The target is a BrnT family toxin from Pseudomonadota, the toxic half of a bacterial toxin-antitoxin pair. The site on it is a patch of largely hydrophobic beta strands, bordered by loops that carry acidic residues and by a helix near the end of the chain.

Target sequence: MLIDFDPAKDRVNQAKHGISLAAAESFEWDCAVIDPDTRFEYAEERFQGLGLIGNRVHMVVFTVRGDSIRIISLRKANKREEKRYADQT

The starting design, a helical minibinder of 92 residues: GVKKLKKELDKLFEKAIAKLFREGGGSAAAAGKAFVKTQIELQRAAIKKLAEQKKFSKKERKEAKRYIKKLLKKFFKVFMKLFEELRKKEAQ

Modelled complex:
Amino acid sequence: MLIDFDPAKDRVNQAKHGISLAAAESFEWDCAVIDPDTRFEYAEERFQGLGLIGNRVHMVVFTVRGDSIRIISLRKANKREEKRYADQT
Amino acid sequence: GVKKLKKELDKLFEKAIAKLFREGGGSAAAAGKAFVKTQIELQRAAIKKLAEQKKFSKKERKEAKRYIKKLLKKFFKVFMKLFEELRKKEAQ
């Protein structure tokens, strides 16, 4: 599965969360908990994924584009999200 | 018991596979979108089926969760095979 991202979004993500969007290369998609991102009426469908990068649960916001997953944001999961991931896996 | 739940989960898995190929078989892009949407549905349906098992012991719940994880991993593998086949066709 191919990952891409907008370099401008990557700079914002690094500034906000201290994490490059490139780290999504290591995200464990096969065990991820995925939900629609319904916070807004986006022009294109967005999704939220809770899954592992290494030994830490992360939250990824993404969309599906062509033959790739476009990463919009990436951060460590908070305690509530970690519990949600543990309860569902 | 857990055997009956596993049979129900297998039926959900078979439906998910059918939906993936029906909606995602036309292109790599369609496969990706079908996978994400179908994965969400399969996860939710499987969790709901497990939640309905009010008399399961802690051991039975753990076994059921392990089986659900196994099915989700299998679904991802089926998706990746379809996706790669379509991607190769489109690159020709």
């Amino acid at each position: 599965m191919l990952i891409d991202f907008d370099p401008a979004k990557d700079r914002v993500n690094q500034a906000k969360h201290g994490i490059s969007l490139a780290a999504a290369e290591s995200f464990e998609w096969d065990c991820a908990v995925i939900d629609p991102d319904t916070r807004f009426e986006y022009a294109e469908e967005r999704f939220q994924g809770l899954g592992l990068i290494g030994n830490r649960v992360h939250m990824v916001v993404f969309t599906v584009r062509g033959d790739s997953i476009r990463i919009i944001s990436l951060r460590k999961a908070n305690k509530r999200e970690e519990k949600r991931y543990a309860d569902q896996t | 018991g857990v055997k009956k739940l596993k049979k129900e989960l297998d039926k959900l898995f078979e439906k998910a596979i059918a939906k993936l190929f029906r909606e995602g078989g036309g292109s790599a892009a369609a496969a990706g979108k079908a996978f994400v949407k179908t994965q969400i549905e399969l996860q939710r349906a499987a969790i709901k089926k497990l939640a309905e098992q009010k008399k399961f012991s802690k051991k039975e719940r753990k076994e059921a969760k392990r089986y659900i994880k196994k099915l989700l991993k299998k679904f991802f593998k089926v998706f990746m095979k379809l996706f790669e086949e379509l991607r190769k066709k489109e690159a020709q």

Nothing here is measured: every structure and every effect on binding is a computed prediction.

The binder's second helix lies across the target's strands, while its third helix meets the loops around target Met1, Asp30 and Asp67. Each mutant carries one replacement and is compared with the template, meaning the best design so far. At first, that is the starting design.

The predicted affinity conferred by R44L trails that of the template by a wide margin. Arg44, on the binder's second helix, forms a salt bridge with target Asp35. Leucine is shorter and has no charge to offer a carboxylate, and the mutant cannot be placed reliably on the target. The lost charge pair is the probable cause.

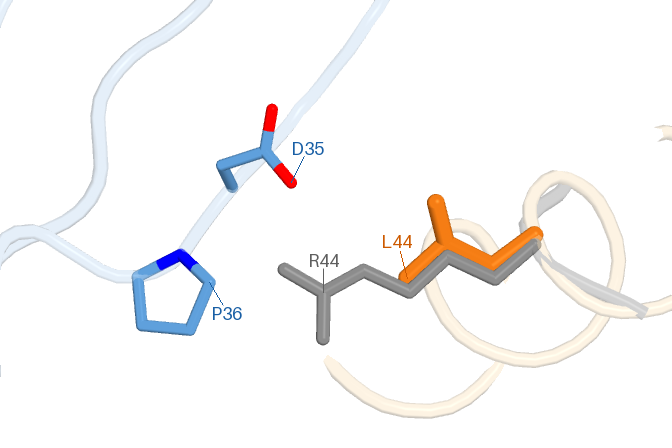
R44L overlaid on the template's pose, with the old side chain in gray, the new one in orange and target Asp35 and Pro36 in blue. In every panel, a dashed line is a polar contact in that particular model; a bond that most other predictions lack is treated as absent in the text.

The way I read the prediction, K73Y is a large loss for binding. Lys73, on the binder's third helix, rests against target Cys31, in a loop that also holds Asp30. With tyrosine, no convincing bound arrangement emerges. A flexible, positive side chain may suit this acidic edge better than a rigid, neutral ring.

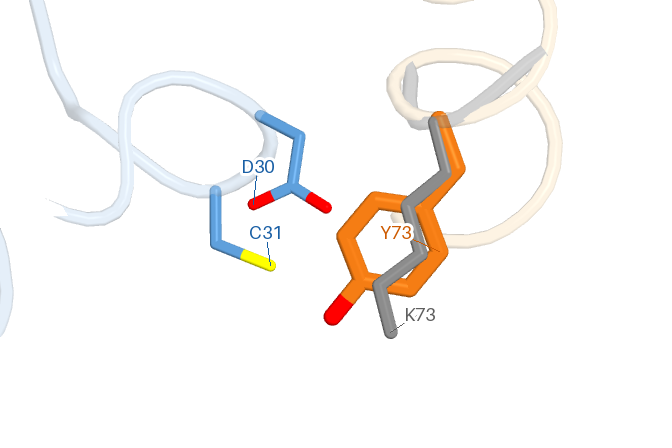
K73Y overlaid on the template's pose, beside target Asp30 and Cys31.

The expected effect of F76D is that binding gets much weaker. Phe76, also on the binder's third helix, lays its ring against target Met1, Trp29 and Asp30, whereas the aspartate mutant has no dependable position. The replacement removes a broad nonpolar surface and would put a negative charge near target Asp30, and either could hurt.

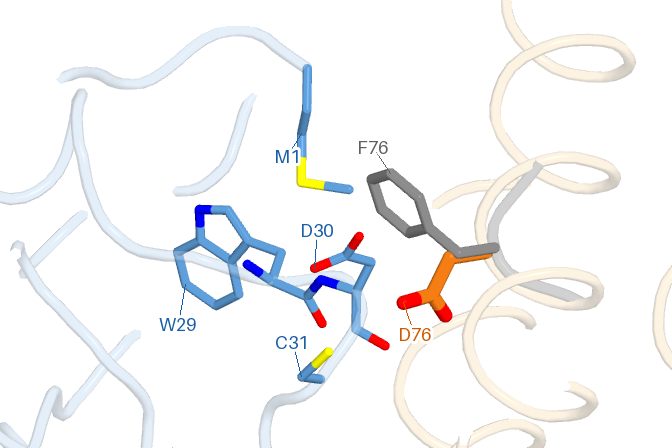
F76D overlaid on the template's pose, with target Met1, Trp29, Asp30 and Cys31.

If Q43N is made, binding to the target is predicted to be poorer. Binder Gln43 hydrogen-bonds to the backbone of target Ile34, in a strand. Asparagine keeps the amide but is one carbon shorter, and the mutant's placement is uncertain. A strand's backbone can hardly move to meet a side chain, so I suspect the shorter amide cannot reach.

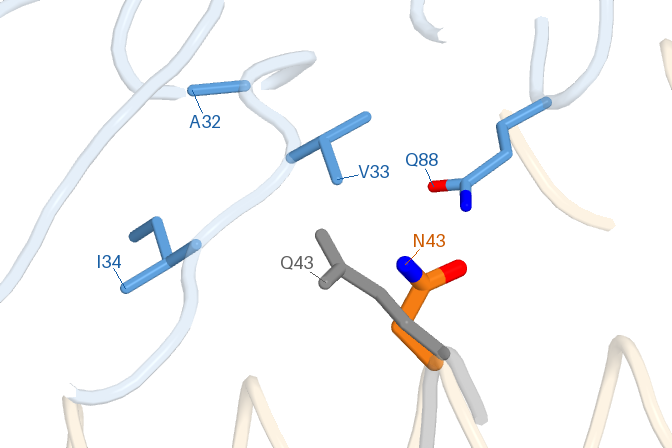
Q43N with target Ala32, Val33, Ile34 and Gln88.

With R44M, the modelled hold of the binder on the target loosens sharply. Methionine keeps much of arginine's length and flexibility but cannot form the salt bridge to target Asp35, and no clear binding mode results. Taken with the leucine mutant, this suggests that the position depends on arginine's charged tip.

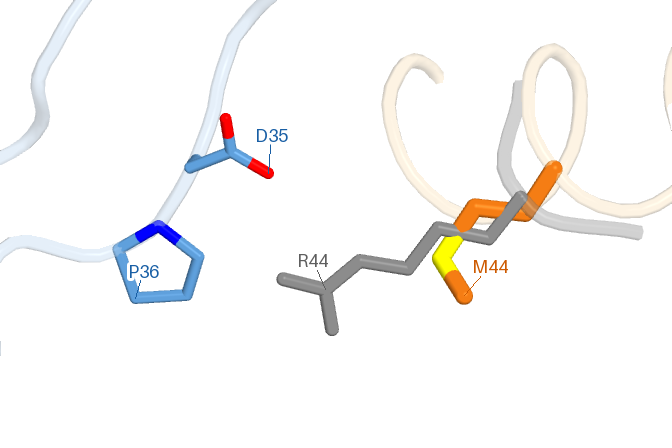
R44M next to target Asp35 and Pro36.

For I40F, the predicted call is reduced binding. Binder Ile40 sits in the middle of the interface, nestled against target Ile34, Asp35, Pro36 and Phe47. Phenylalanine is hydrophobic too, yet it leaves the docking in doubt. Its larger, flat ring probably fits badly in a space that accommodates a compact, branched side chain.

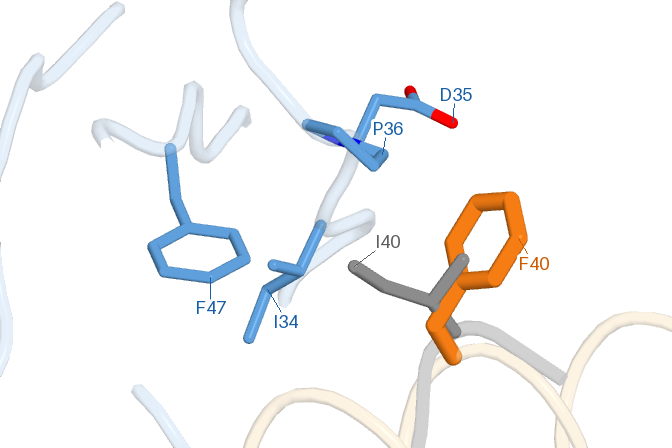
I40F among target Ile34, Asp35, Pro36 and Phe47.

The computed affinity conferred by F76L falls far short of the template's. Leucine preserves the nonpolar character that binder Phe76 presents to target Met1, Trp29 and Asp30, but the mutant finds no settled position. Hydrophobicity alone seems insufficient here, which points to the size or flat face of the ring.

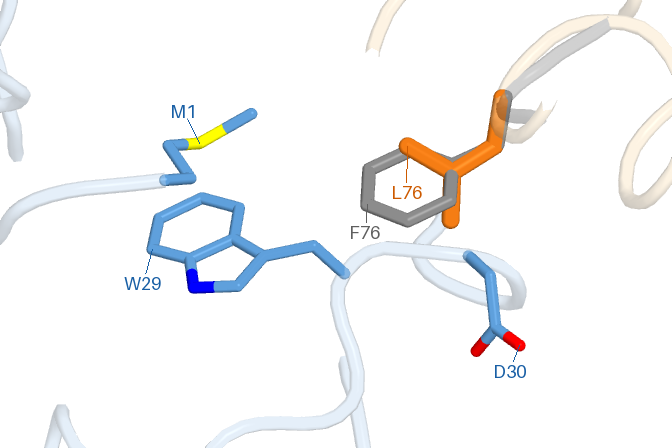
F76L overlaid on the template's pose, near target Met1, Trp29 and Asp30.

As I see it, F76R is a heavy predicted loss for binding. In principle, arginine could pair with target Asp30, one of the residues that binder Phe76 touches. No trustworthy complex supports that idea, and a complementary charge apparently cannot make up for the ring's packing against target Met1 and Trp29.

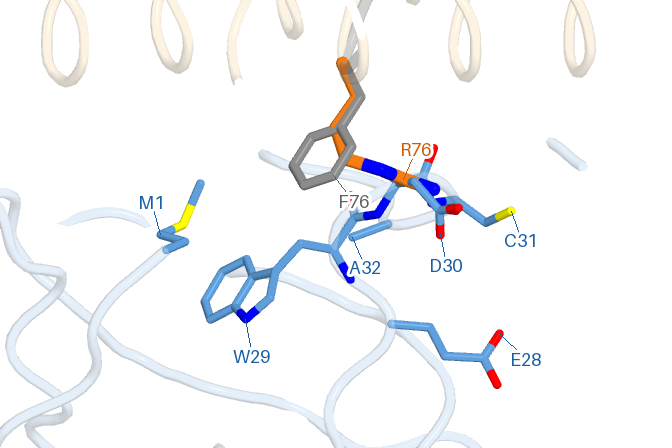
F76R overlaid on the template's pose, with target Met1 and the stretch from Glu28 to Ala32.

The predicted effect of I47R is that binding gets stronger. Ile47, on the binder's second helix, simply leans on Gln88 in the target's terminal helix. Arginine keeps that contact and adds hydrogen bonds to the side chain and backbone of the same glutamine. Binder Gln43 also gains a hydrogen bond to the backbone of target Ala32. A long side chain with a polar tip seems well matched to this polar rim, and the mutant becomes the template.

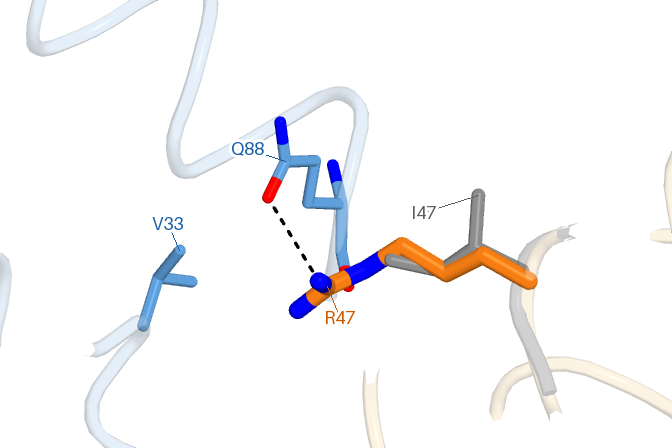
I47R with target Val33 and Gln88.

If K73H is made, binding is expected to be poorer. In the new template, binder Lys73 lies against target Asp30 and Cys31. Histidine touches and hydrogen-bonds to Asp30 but gives up Cys31. That lost contact, or the loss of a full positive charge, may cost more than the new hydrogen bond brings.

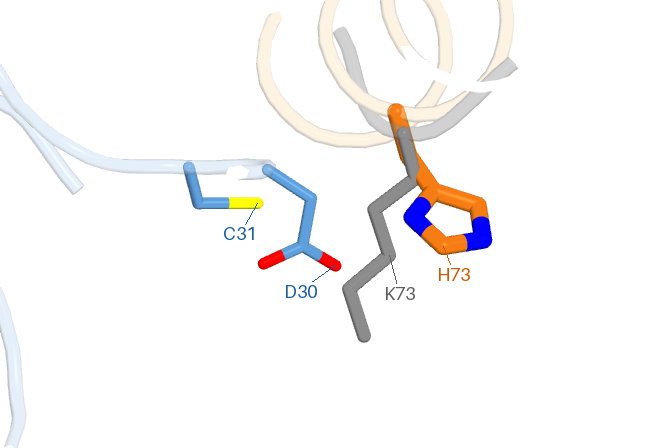
K73H beside target Asp30 and Cys31.

With K73F, the binder's predicted grip on the target loosens greatly. Phenylalanine brings neither charge nor a hydrogen-bonding group to the spot where lysine meets target Asp30 and Cys31, and the complex becomes ill defined. Tyrosine, histidine and phenylalanine all trail lysine, consistent with a preference for a flexible, positive side chain.

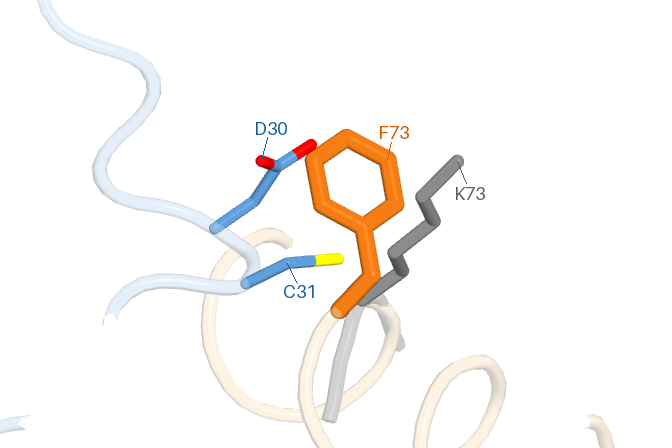
K73F overlaid on the template's pose, with target Asp30 and Cys31.

Turning to I40H, the predicted call is that it severely reduces binding. Histidine puts a polar ring where binder Ile40 fits against target Ile34, Asp35, Pro36 and Phe47, and the mutant cannot be docked with any certainty. It may share phenylalanine's problem of shape while adding the cost of burying polar atoms.

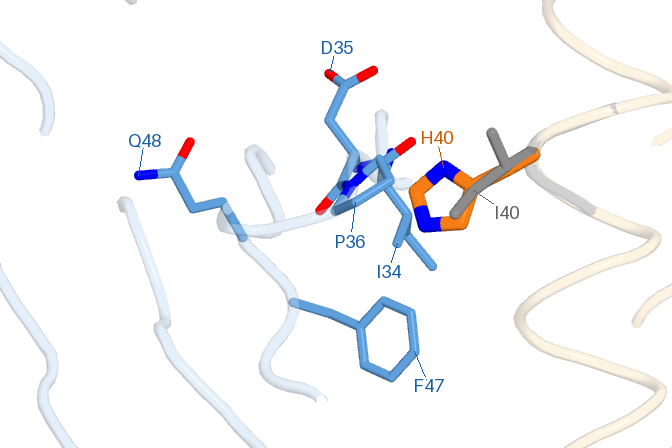
I40H overlaid on the template's pose, among target Ile34, Asp35, Pro36, Phe47 and Gln48.

The predicted affinity conferred by R47K lags far behind that of the template. Like binder Arg47, lysine is positive, touches target Gln88 and hydrogen-bonds to its side chain and backbone. The contacts therefore do not explain the drop, a reminder that even a conservative replacement can change a prediction considerably.

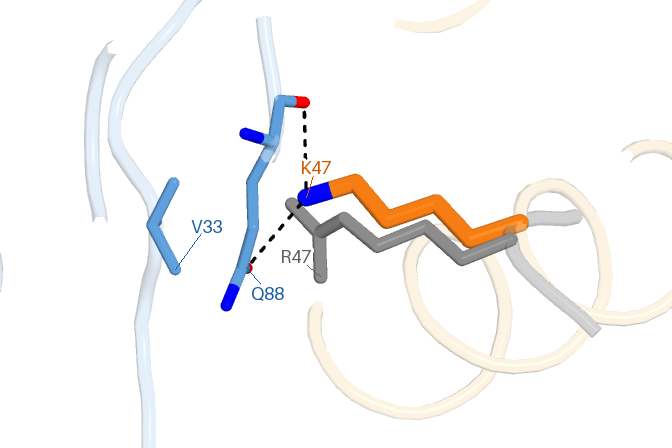
R47K near target Val33 and Gln88.

My reading is that R47N is a major loss for modelled binding. Asparagine can make hydrogen bonds, but it is neutral and much shorter than the arginine that reaches target Gln88, and this mutant has no reliable placement. Reach may contribute, though the lysine result suggests that something particular to arginine, perhaps its broad guanidinium group, matters too.

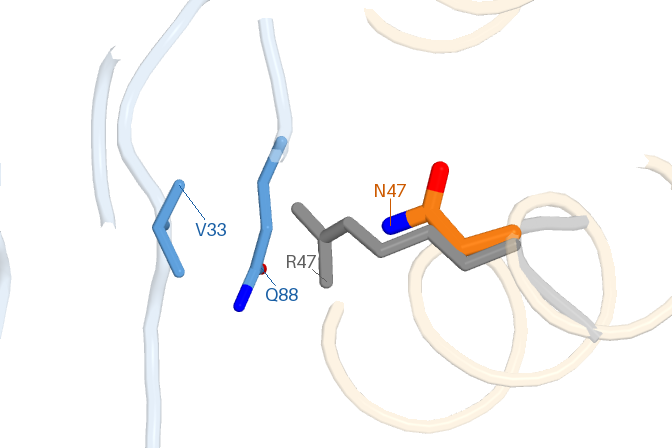
R47N with target Val33 and Gln88.

The expected effect of Q39I is that binding gets much stronger. Gln39, on the binder's second helix, only grazes target Asp30, Ala32 and Ile34. Isoleucine settles directly against target Ile34, while elsewhere binder Lys69 eases off target Cys31. The gain plausibly comes from turning an underused polar position into an extension of the hydrophobic patch formed by binder Val36 and Ile40. Q39I joins I47R in the template.

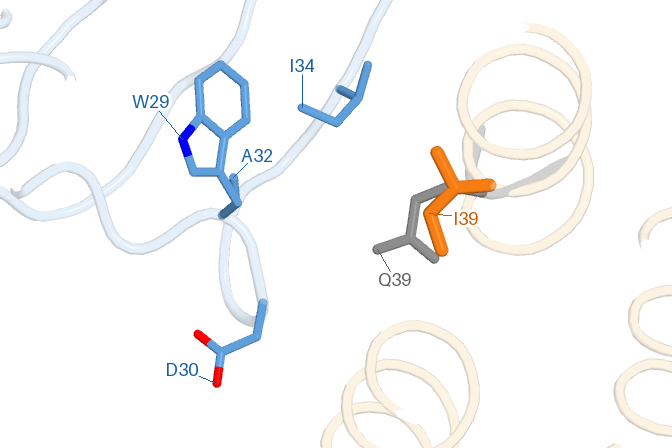
Q39I with target Trp29, Asp30, Ala32 and Ile34.

If F76V is made, binding is predicted to be far poorer. In this template, binder Phe76 presses on target Trp29 and Asp30. Valine is probably too small to cover that surface and is also less comfortable in a helix, and the mutant yields no credible complex. As with leucine, an aliphatic side chain does not appear to stand in for the ring.

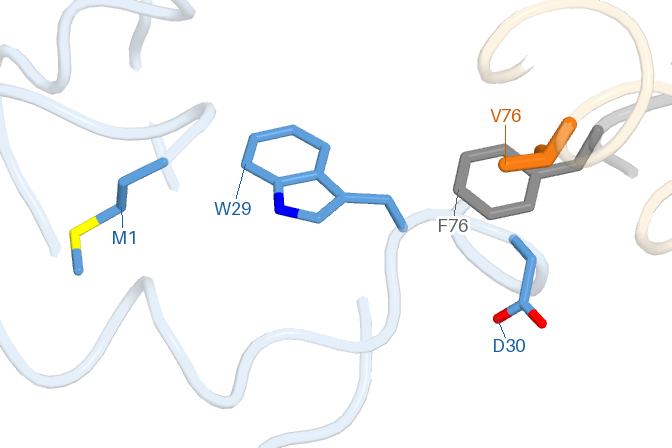
F76V beside target Met1, Trp29 and Asp30.

With G32A, the computed hold of the binder on the target tightens. Gly32, on the binder's second helix, hardly reaches target Val64, whereas alanine makes contact with target Asp67. Elsewhere, binder Phe35 gains contact with target Met1, and binder Lys73 regains it with target Asp30. The added methyl group may fill a small gap, and alanine may also steady the helix better than glycine does. The replacement is carried into the template.

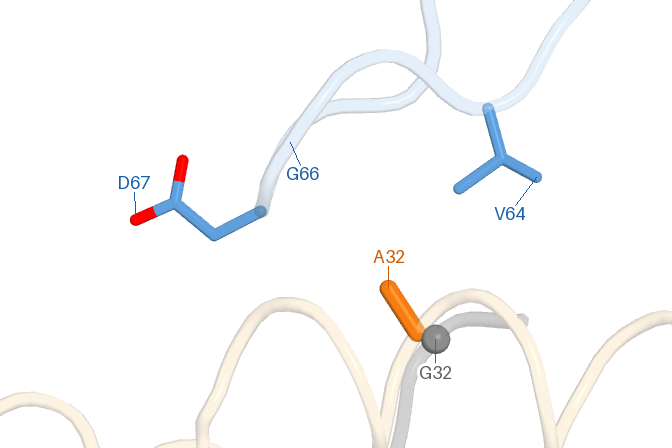
G32A with target Val64, Gly66 and Asp67.

For K69M, the predicted call is essentially no change in binding. Lys69, on the binder's third helix, only brushes target Cys31. Methionine sits against target Cys31 and Thr89, but binder Lys73 loses its own contact with that cysteine. The gain and the loss may cancel, and the template keeps its lysine.

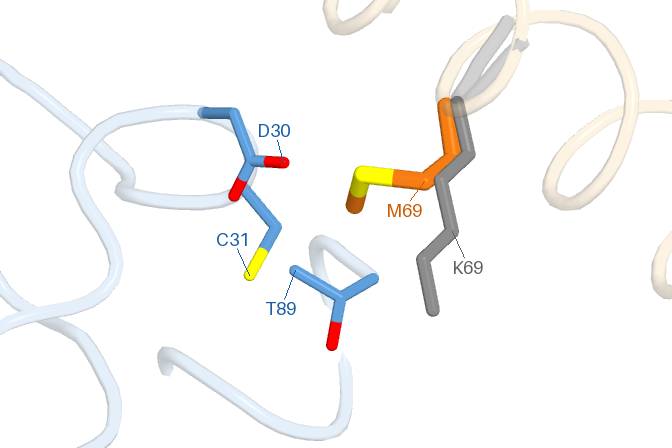
K69M near target Asp30, Cys31 and Thr89.

The best design overall combines G32A, Q39I and I47R. It has a confidently modelled interface and is predicted to bind far better than the starting design.

Its sequence: GVKKLKKELDKLFEKAIAKLFREGGGSAAAAAKAFVKTIIELQRAARKKLAEQKKFSKKERKEAKRYIKKLLKKFFKVFMKLFEELRKKEAQ

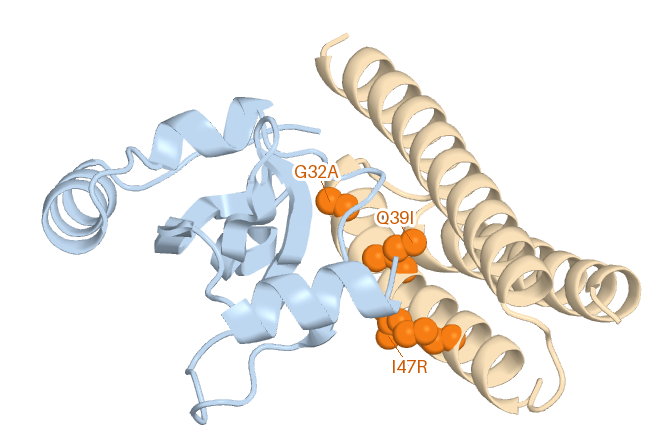
The whole final complex, with the target in pale blue, the binder in pale orange and the side chains from G32A, Q39I and I47R as orange spheres.

Against this target, the predictions favor a helix that lays compact hydrophobic side chains on the strands. Binder Val36 covers target Phe47, Phe62 and Val64, while binder Ile39 and Ile40 meet target Ile34. Nearby, alanine does better than glycine at binder position 32. On the third helix, the predictions favor keeping the ring of Phe76 against target Met1, Trp29 and Asp30. Binder Phe35, Met80 and Phe83 also gather around target Met1, although their importance, like that of Val36, is untested.

Around that core, the predictions favor long polar side chains. Binder Gln43 reaches the backbone of target Ala32 and Ile34, binder Arg44 pairs with target Asp35, and binder Lys73 lies along target Asp30 and Cys31. Arginine is the best residue tried at binder position 47, though in the final model it touches target Gln88 without the earlier hydrogen bonds. Salt bridges from binder Lys37 to target Glu45 and from binder Arg87 to target Asp67, also untested, continue the pattern of positive charges facing an acidic border.

The replacements that the predictions argue against are rings at binder positions 40 and 73, nonpolar residues at 44, a shorter amide at 43, lysine or asparagine at 47, and charged or smaller aliphatic side chains at 76.